# A minibinder against a Vibrio GIY-YIG nuclease family protein

A loop tyrosine marks the binding site on this target, a GIY-YIG nuclease family protein from Vibrio. The site also includes a helical patch of methionine, tryptophan and leucine, along with several lysines and arginines. All structures and outcomes described here are computed predictions, and no affinity has been measured.

Target sequence: MQLLDEEWKGWSEWYRLTEVDLRAIPTDVAGTYIIACNESLSRAHGADDQGVLDIGESGNLRGRIRAFKRCATGESKKGHMAGWRYFSLGYHEIHPFESLWVCYRICDDKDAAYREEGRLLRAYVEQHYELPPLNYKFNWSQSESKKEAV

Starting binder, 63 residues: HRGRKMTKEETLEFIKEEFGDNDFSKKAREILVLALDDDDDDEFRTKEEILYFVYANYPLIVQ

The two are predicted to dock like this:
């Protein structure tokens, strides 16, 4: 997905998932995050050179990233559907957990995080004509409103 | 106006009605429960969203 530099304002640096300090994220804050591998990904209509695996949001960003790690390593079946899919689909055999990266943005609330997720998912679909591989649901309920067009 | 949120029972029943009462449908419903019980806001409002979910998880359903 292609975003302007201003659209990345407020986003963290990229961290390896094995190294990210989740204590730097306050408890009970909302946010949006991206999980990526370190390689180009094949997509139906080309390549995703950014390697985006999952785009997500939560009202508890810290806990959400922790849940992804637990599911992605096979430690838990519950808590993070995309993490469970990463493990169960065998992505860990091609893109090892140690090669995964995360960046995140703290948002004012869950609604703001959901809108930011929707913006990123729309940008991804506009370029690649499908969701990231671990996503399984569109974020369209809020972004389809005619109210946003005003 | 968007359609109303489908209940958990409605989403599970739609899979059974669409694909039948068989191992494929049972596995699809098991996986859907993981999404519905996620601590995230996983809502389904249309049959098309459920069908996309089945598509996205097809390799896990048939493995």
């Amino acid at each position: 997905m292609q975003l302007l530099d201003e659209e990345w304002k407020g986003w963290s640096e990229w961290y390896r998932l094995t190294e990210v300090d989740l204590r730097a994220i306050p408890t009970d804050v909302a946010g949006t995050y991206i999980i990526a591998c370190n390689e180009s990904l094949s997509r139906a209509h080309g390549a995703d050179d950014q390697g985006v695996l999952d785009i997500g949001e939560s009202g508890n960003l810290r806990g959400r990233i922790r849940a992804f790690k637990r599911c992605a390593t096979g430690e838990s079946k519950k808590g993070h559907m995309a993490g469970w899919r990463y493990f169960s689909l065998g992505y860990h055999e091609i893109h090892p957990f140690e090669s995964l990266w995360v960046c995140y943005r703290i948002c004012d609330d869950k609604d703001a995080a959901y809108r930011e997720e929707g913006r990123l998912l729309r940008a991804y679909v506009e370029q690649h004509y499908e969701l990231p591989p671990l996503n399984y649901k569109f974020n369209w309920s809020q972004s389809e409103s005619k109210k946003e067009a005003v | 106006h968007r359609g109303r949120k489908m209940t958990k029972e409605e989403t599970l029943e739609f899979i059974k009605e669409e694909f039948g009462d068989n191992d494929f449908s049972k596995k699809a419903r098991e996986i859907l429960v993981l999404a519905l019980d996620d601590d995230d806001d996983d809502e389904f409002r249309t049959k098309e969203e459920i069908l996309y979910f089945v598509y996205a998880n097809y390799p896990l359903i048939v493995q």

In the starting model, target Tyr136 touches Ala35 in the binder's second helix, Asp42 in the following loop, and Tyr52, Phe53 and Ala56 in its third helix. Binder Ile31, Leu34 and Leu60 rest against target Trp84, while the acidic loop faces target Arg64, Lys110 and Lys137. Each step applies mutations chosen by a script to the running best.

## The third helix and the acidic loop around target Tyr136

Step 1 puts valine in place of binder Ala56, and predicted affinity increases. Both residues touch target Tyr136 and hydrogen-bond to target Arg85 through the backbone; elsewhere, binder Asp40 loses its salt bridge to target Arg64. No new contact explains the gain, although valine may fit this setting more snugly. The variant becomes the running best.

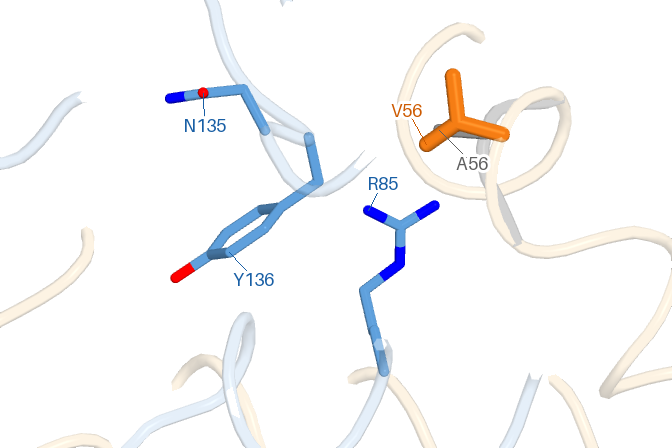
Valine (new, orange) in place of binder Ala56 (old, gray), with target Arg85, Asn135 and Tyr136 in blue. Dashes in these pictures mark polar contacts in a single prediction; the discussion ignores those that don't recur across predictions.

With arginine in place of Asp42, phenylalanine in place of Glu43 and tryptophan in place of Phe53, step 2 sharply decreases predicted affinity. Binder position 42 gives up its hydrogen bond to target Tyr136 and pairs with target Asp111, close to the like charge of Lys110. Position 43 loses its backbone bond to target Lys137, position 53 leaves target Met81, and the binder shifts. Any of the three mutations could be responsible.

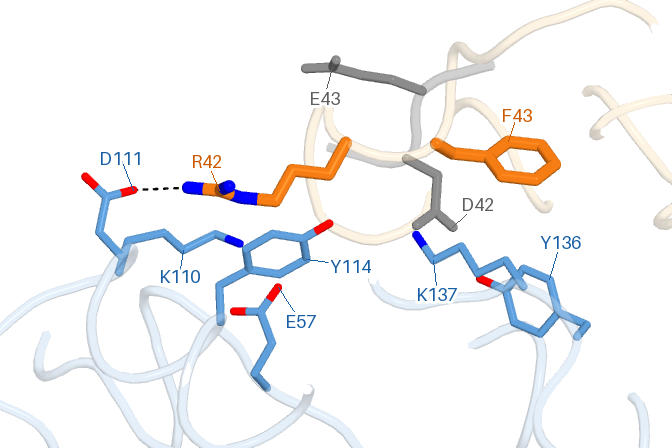
Arginine in place of Asp42 and phenylalanine in place of Glu43, with the old binder overlaid on the new pose, near target Lys110, Asp111, Tyr136 and Lys137.

Step 3 introduces lysine in place of Asp39 and glutamate in place of both Asp40 and Asn57. Predicted affinity decreases greatly, and the binder can no longer be placed reliably. In the running best, binder Asp39 pairs with target Arg64 and binder Asn57 hydrogen-bonds to target Arg85. Reversing the charge beside an arginine is one plausible cause.

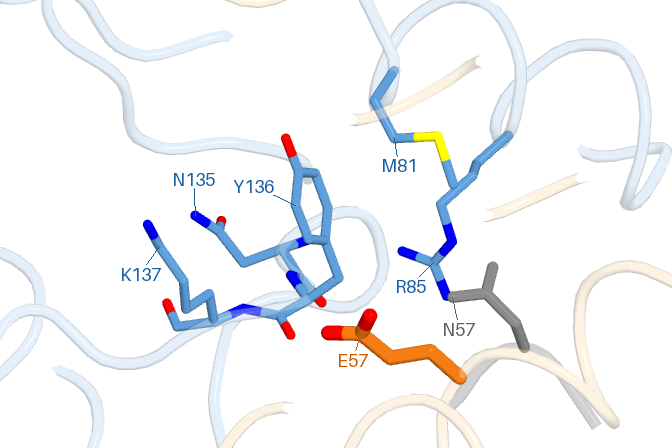
Glutamate in place of Asn57, overlaid on the earlier pose, with target Met81, Arg85 and Tyr136.

Alanine in place of Arg2, methionine in place of Glu43 and phenylalanine in place of Asn57 make up step 4, which gives a large decrease in predicted affinity. The new ring lies against target Met81, Arg85 and Tyr136 but cannot reproduce asparagine's hydrogen bond to Arg85. Binder positions 42 and 43 also lose their hydrogen bonds to the target. Added nonpolar contact apparently fails to repay these losses.

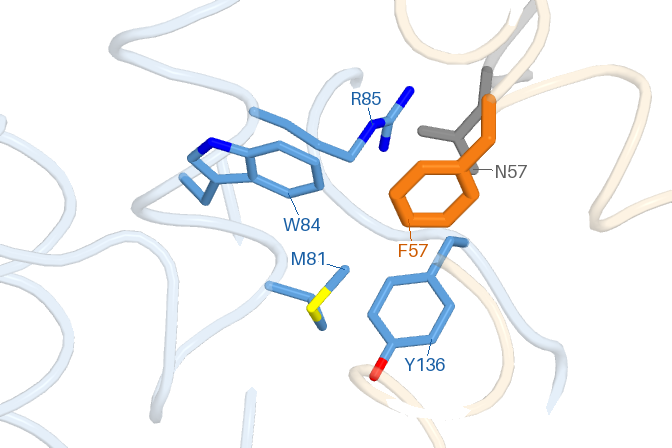
Phenylalanine in place of Asn57, beside target Met81, Trp84, Arg85 and Tyr136.

In step 5, tyrosine in place of Gly3, proline in place of Asp38 and alanine in place of Glu43 decrease predicted affinity. Aspartate at position 38 both pairs with target Arg64 and hydrogen-bonds to the backbone of target Met81. Proline does neither, and the binder moves. Since position 3 stays off the interface and position 43 keeps its backbone bond, the proline is the likeliest cause.

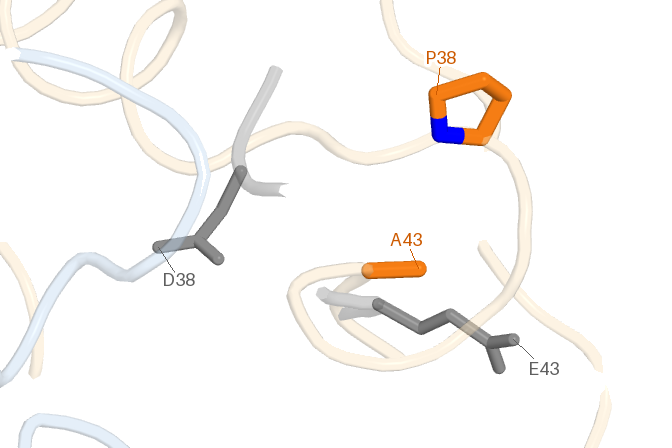
Proline in place of Asp38 and alanine in place of Glu43, with the old binder overlaid on the new pose and no target residue near enough to draw.

Step 6 combines proline in place of Asp23, methionine in place of Val56 and isoleucine in place of Leu60; predicted affinity decreases steeply. No dependable complex emerges, so the cause is uncertain. Proline may disturb the second helix, methionine may crowd target Tyr136, and isoleucine may fit poorly where leucine meets target Trp84, Ser88 and Leu89.

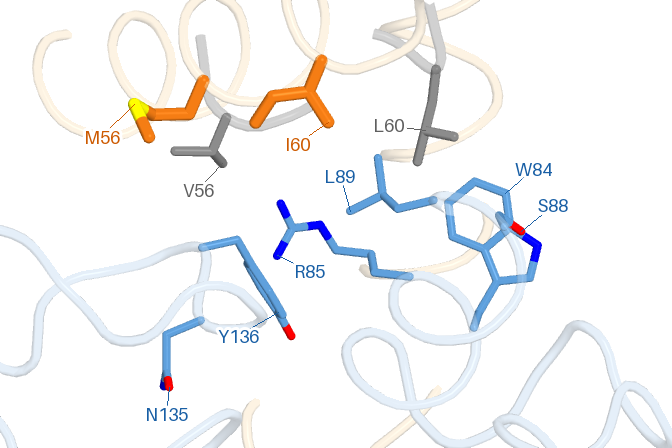
Isoleucine in place of Leu60 and methionine in place of Val56, overlaid on the earlier pose, with target Trp84, Arg85, Leu89 and Tyr136.

Serine in place of Asp42, arginine in place of Glu43 and glutamate in place of Asn57 follow in step 7, and predicted affinity decreases heavily. The binder's placement becomes uncertain. All three original residues make hydrogen bonds, to target Tyr136, Lys137 and Arg85 respectively, and a less acidic loop may also suit this basic surface poorly.

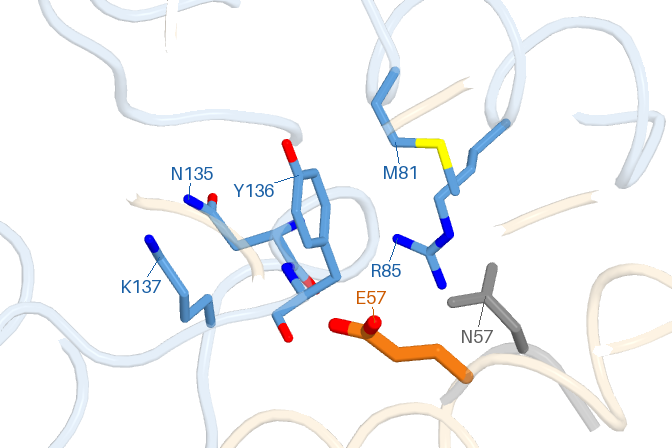
Glutamate in place of Asn57, set onto the earlier pose near target Arg85, Tyr136 and Lys137.

## The binder helices and the patch around target Met81

Step 8 tests tyrosine in place of Phe53 alone, and predicted affinity decreases. Phenylalanine touches both target Met81 and Tyr136, whereas tyrosine keeps only the latter. Binder Asp39 also loses its salt bridge. Tryptophan gives up the same methionine contact in step 2, suggesting that this spot prefers a compact, wholly nonpolar ring.

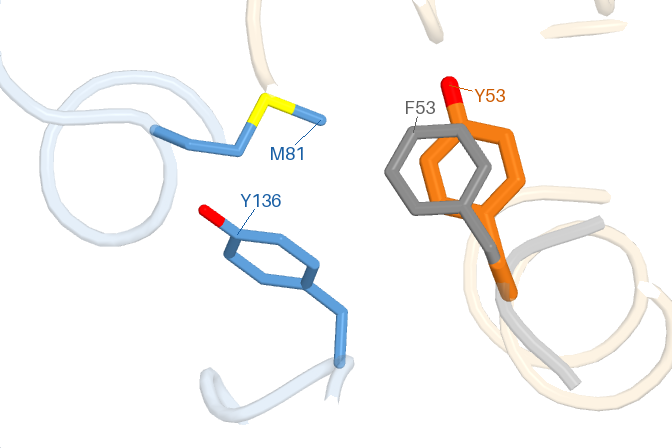
Tyrosine in place of Phe53, with target Met81 and Tyr136.

Isoleucine in place of Leu34, in step 9, leaves predicted affinity essentially unchanged. This second-helix side chain stays on target Trp84 while trading target Lys77 and Lys78 for Met81. The two arrangements appear comparable, and the running best keeps leucine.

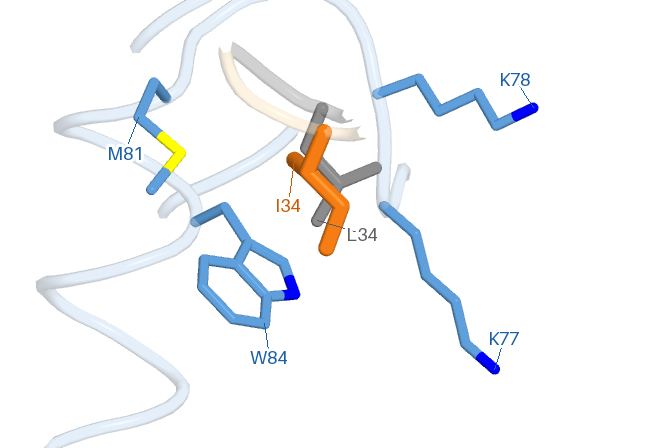
Isoleucine in place of Leu34, with target Lys77, Lys78, Met81 and Trp84.

Step 10 joins isoleucine in place of Leu34 with glycine in place of Glu43 and alanine in place of Val56, and predicted affinity holds about level. Glycine preserves the bond to target Lys137, which needs only backbone. Binder Asp39 moves from target Arg64 to Gly79, and binder Asp42 leaves target Tyr136. Alanine retains the contacts at position 56, so valine's earlier advantage may depend on context or be offset here. None of these mutations is adopted.

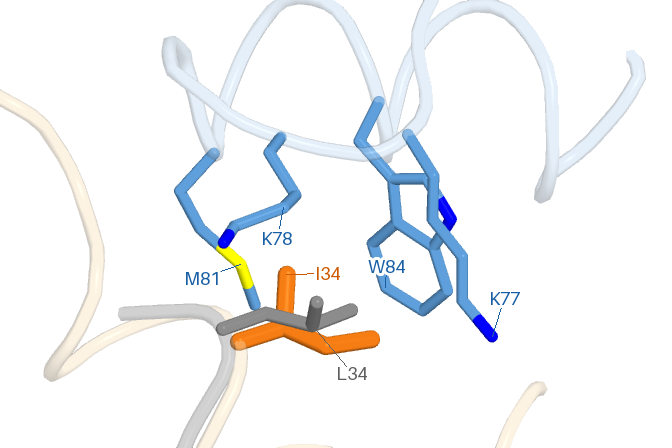
Isoleucine in place of Leu34, among target Lys77, Lys78, Met81 and Trp84.

With asparagine in place of Val62, step 11 shows no appreciable change in predicted affinity. Neither residue, near the end of the third helix, engages the target consistently, which probably explains the tolerance. Valine stays.

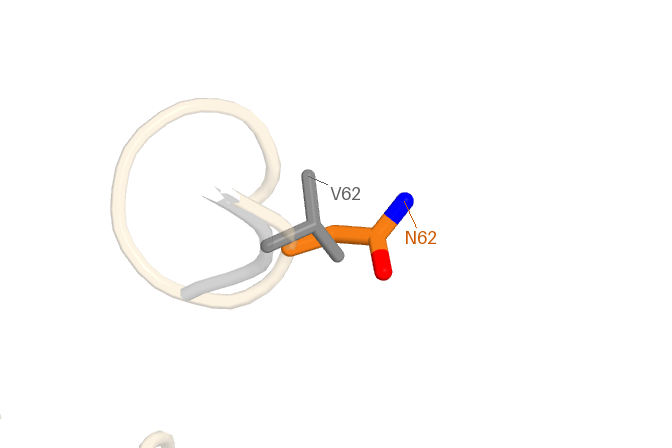
Asparagine in place of Val62, with no target residue close enough to show.

Step 12 puts arginine in place of Leu34, serine in place of Asp37 and glutamate in place of Asp38. Predicted affinity decreases sharply. The binder repositions, and residue 34 leaves target Lys77, Lys78 and Trp84 for Phe138. Glutamate keeps the charge of binder Asp38 but makes neither of its bonds. Side-chain length may matter there, or the new arginine may be repelled by the target lysines.

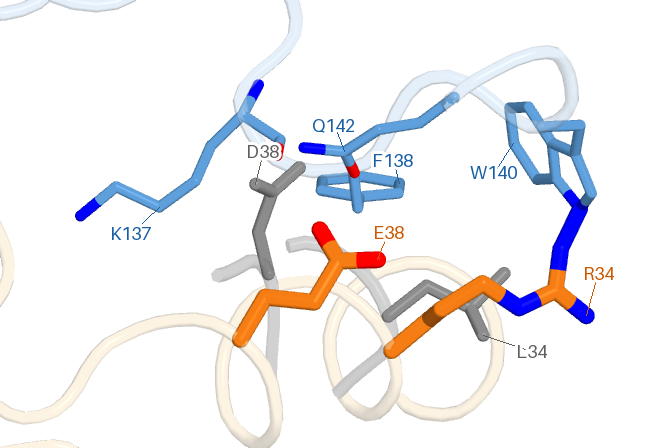
Glutamate in place of Asp38 and arginine in place of Leu34, with the old binder overlaid on the new pose, near target Lys137, Phe138 and Trp140.

## The target loop from Tyr136 to Trp140

Step 13 brings glycine in place of Glu43, phenylalanine in place of Glu48 and aspartate in place of Glu49. Predicted affinity increases. In the binder's third helix, Glu48 has no lasting partner and Glu49 only grazes target Trp140. Their replacements reach more of the target: Phe48 lies against target Phe138, and Asp49 touches and hydrogen-bonds to target Trp140.

In the binder loop, Gly43 keeps its backbone bond, Asp40 gains a hydrogen bond to target Ser58, and Asp41 pairs with target Lys137. Binder Asp39 and Asp42 release target Arg64 and Tyr136, respectively. Engaging the two aromatic residues plausibly drives the gain, although no mutation is isolated. All three join Val56 in the new running best.

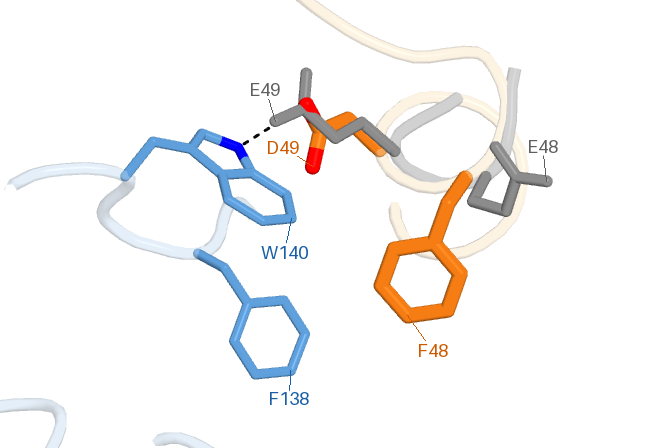
Aspartate in place of Glu49 and phenylalanine in place of Glu48, with target Phe138 and Trp140.

Glutamate in place of Asp39, glycine in place of Asp40 and methionine in place of Arg45 decrease predicted affinity in step 14. Binder Glu39 forms new bonds to target Tyr136 and Lys137, but binder Asp41 and Gly43 lose theirs to that lysine. Position 40 lets go of target Ser58 and Arg64, and position 45 of target Trp140. The losses seem to outweigh the additions.

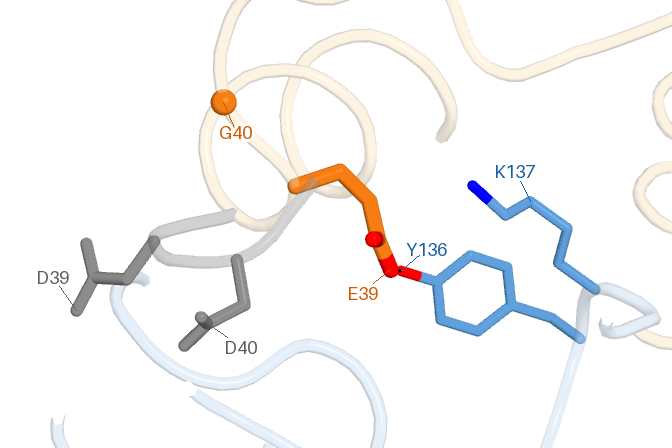
Glycine in place of Asp40 and glutamate in place of Asp39, with the old binder overlaid on the new pose, beside target Tyr136 and Lys137.

For step 15, with leucine in place of Ala35, glycine in place of Asp40 and tyrosine in place of Gly43, the decrease in predicted affinity is large. Leucine still meets target Met81 and Tyr136, but the binder shifts and its Asp38 loses the bond to the target backbone. Position 40 again disengages, and binder Asp41 loses its salt bridge. Extra bulk at position 35 may displace a loop already loosened by the missing aspartate.

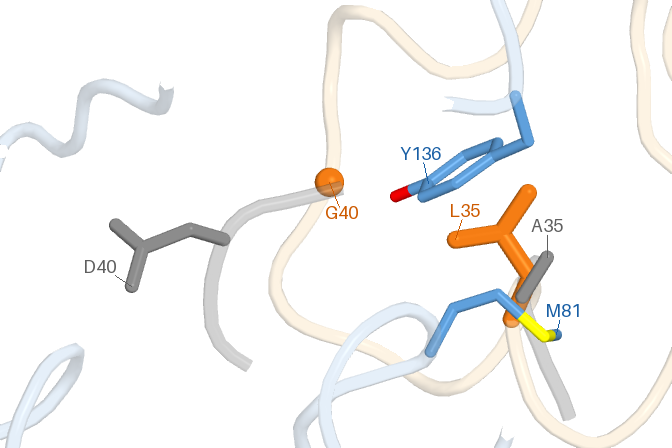
Glycine in place of Asp40 and leucine in place of Ala35, with the old binder overlaid on the new pose, beside target Met81 and Tyr136.

Step 16 sets arginine in place of Ala35, leucine in place of Asp49 and histidine in place of Val56. Predicted affinity decreases greatly, with no trustworthy bound arrangement. Two small nonpolar neighbors of target Tyr136 become large and polar, and leucine cannot supply aspartate's hydrogen bond to target Trp140. Each change could contribute.

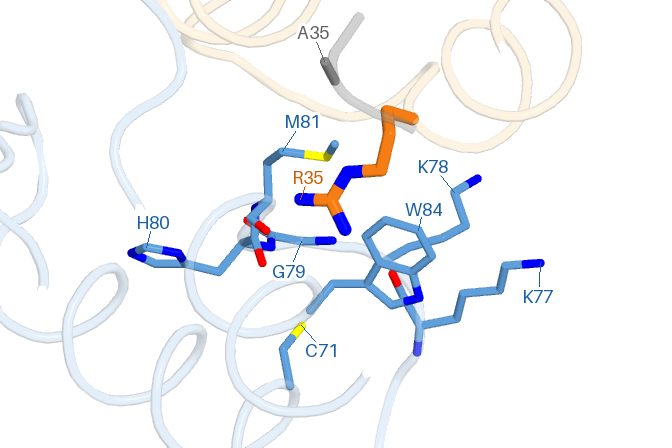
Arginine in place of Ala35, overlaid on the earlier pose, with target Lys77, His80, Met81 and Trp84.

Methionine in place of Arg45 is the only mutation in step 17, and it decreases predicted affinity. As in step 14, the side chain moves from target Trp140 to Lys137. Binder Gly43 loses its backbone bond to that lysine, and binder Phe44 no longer touches it. Arginine therefore seems to help organize the neighboring loop as well as covering the tryptophan.

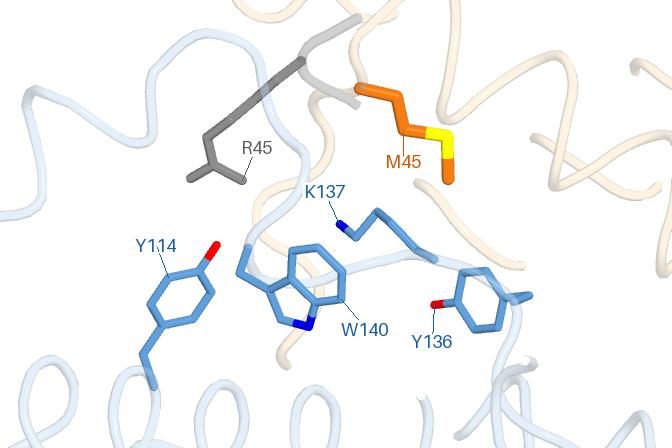
Methionine in place of Arg45, with target Tyr114, Tyr136, Lys137 and Trp140.

Step 18 puts isoleucine in place of Val56, and predicted affinity stays about the same. Isoleucine keeps the backbone bond to target Arg85 and the contact with target Tyr136, and also leans against that arginine. The extra carbon appears to be accommodated without benefit, so valine remains.

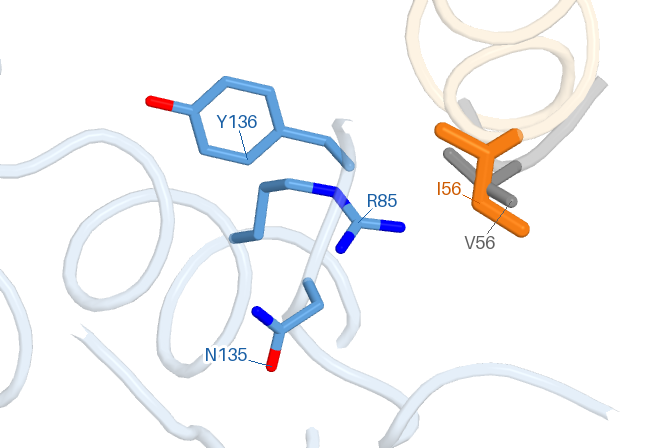
Isoleucine in place of Val56, with target Arg85, Asn135 and Tyr136.

## The interface as a whole

The overall best is the design from step 13, carrying Gly43, Phe48, Asp49 and Val56. Its predicted affinity is far above that of the start, and its interface is modelled with confidence.

Final binder: HRGRKMTKEETLEFIKEEFGDNDFSKKAREILVLALDDDDDDGFRTKFDILYFVYVNYPLIVQ

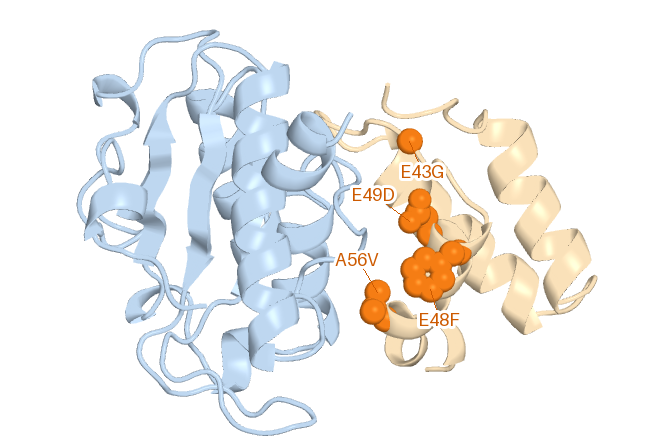
The final complex, with the target in pale blue, the binder in pale orange and the side chains that differ from the start as orange spheres.

The predictions favor a closely fitted nonpolar core around target Tyr136 and Met81. The binder supplies a small alanine at 35, phenylalanine at 53 and valine or isoleucine at 56, with its Tyr52 spanning target Leu131, Tyr136 and Phe138. Binder Ile31, Leu60 and either leucine or isoleucine at 34 cover target Trp84. Binder Phe48, Asp49 and Arg45 extend the interface onto target Phe138 and Trp140, although the first two are supported only together with Gly43.

The favored polar contacts come from binder Asp38 at target Arg64 and the Met81 backbone, binder Asp40 at target Ser58, binder Asp41 and the Gly43 backbone at target Lys137, and binder Asn57 at target Arg85. Single mutations argue against tyrosine at 53 and methionine at 45. Less directly, through combined mutations, the predictions also disfavor bulk at 35, methionine or histidine at 56, replacing Asp38, Asp40 or Asn57, and adding positive charge at 34 or within the acidic stretch of the loop.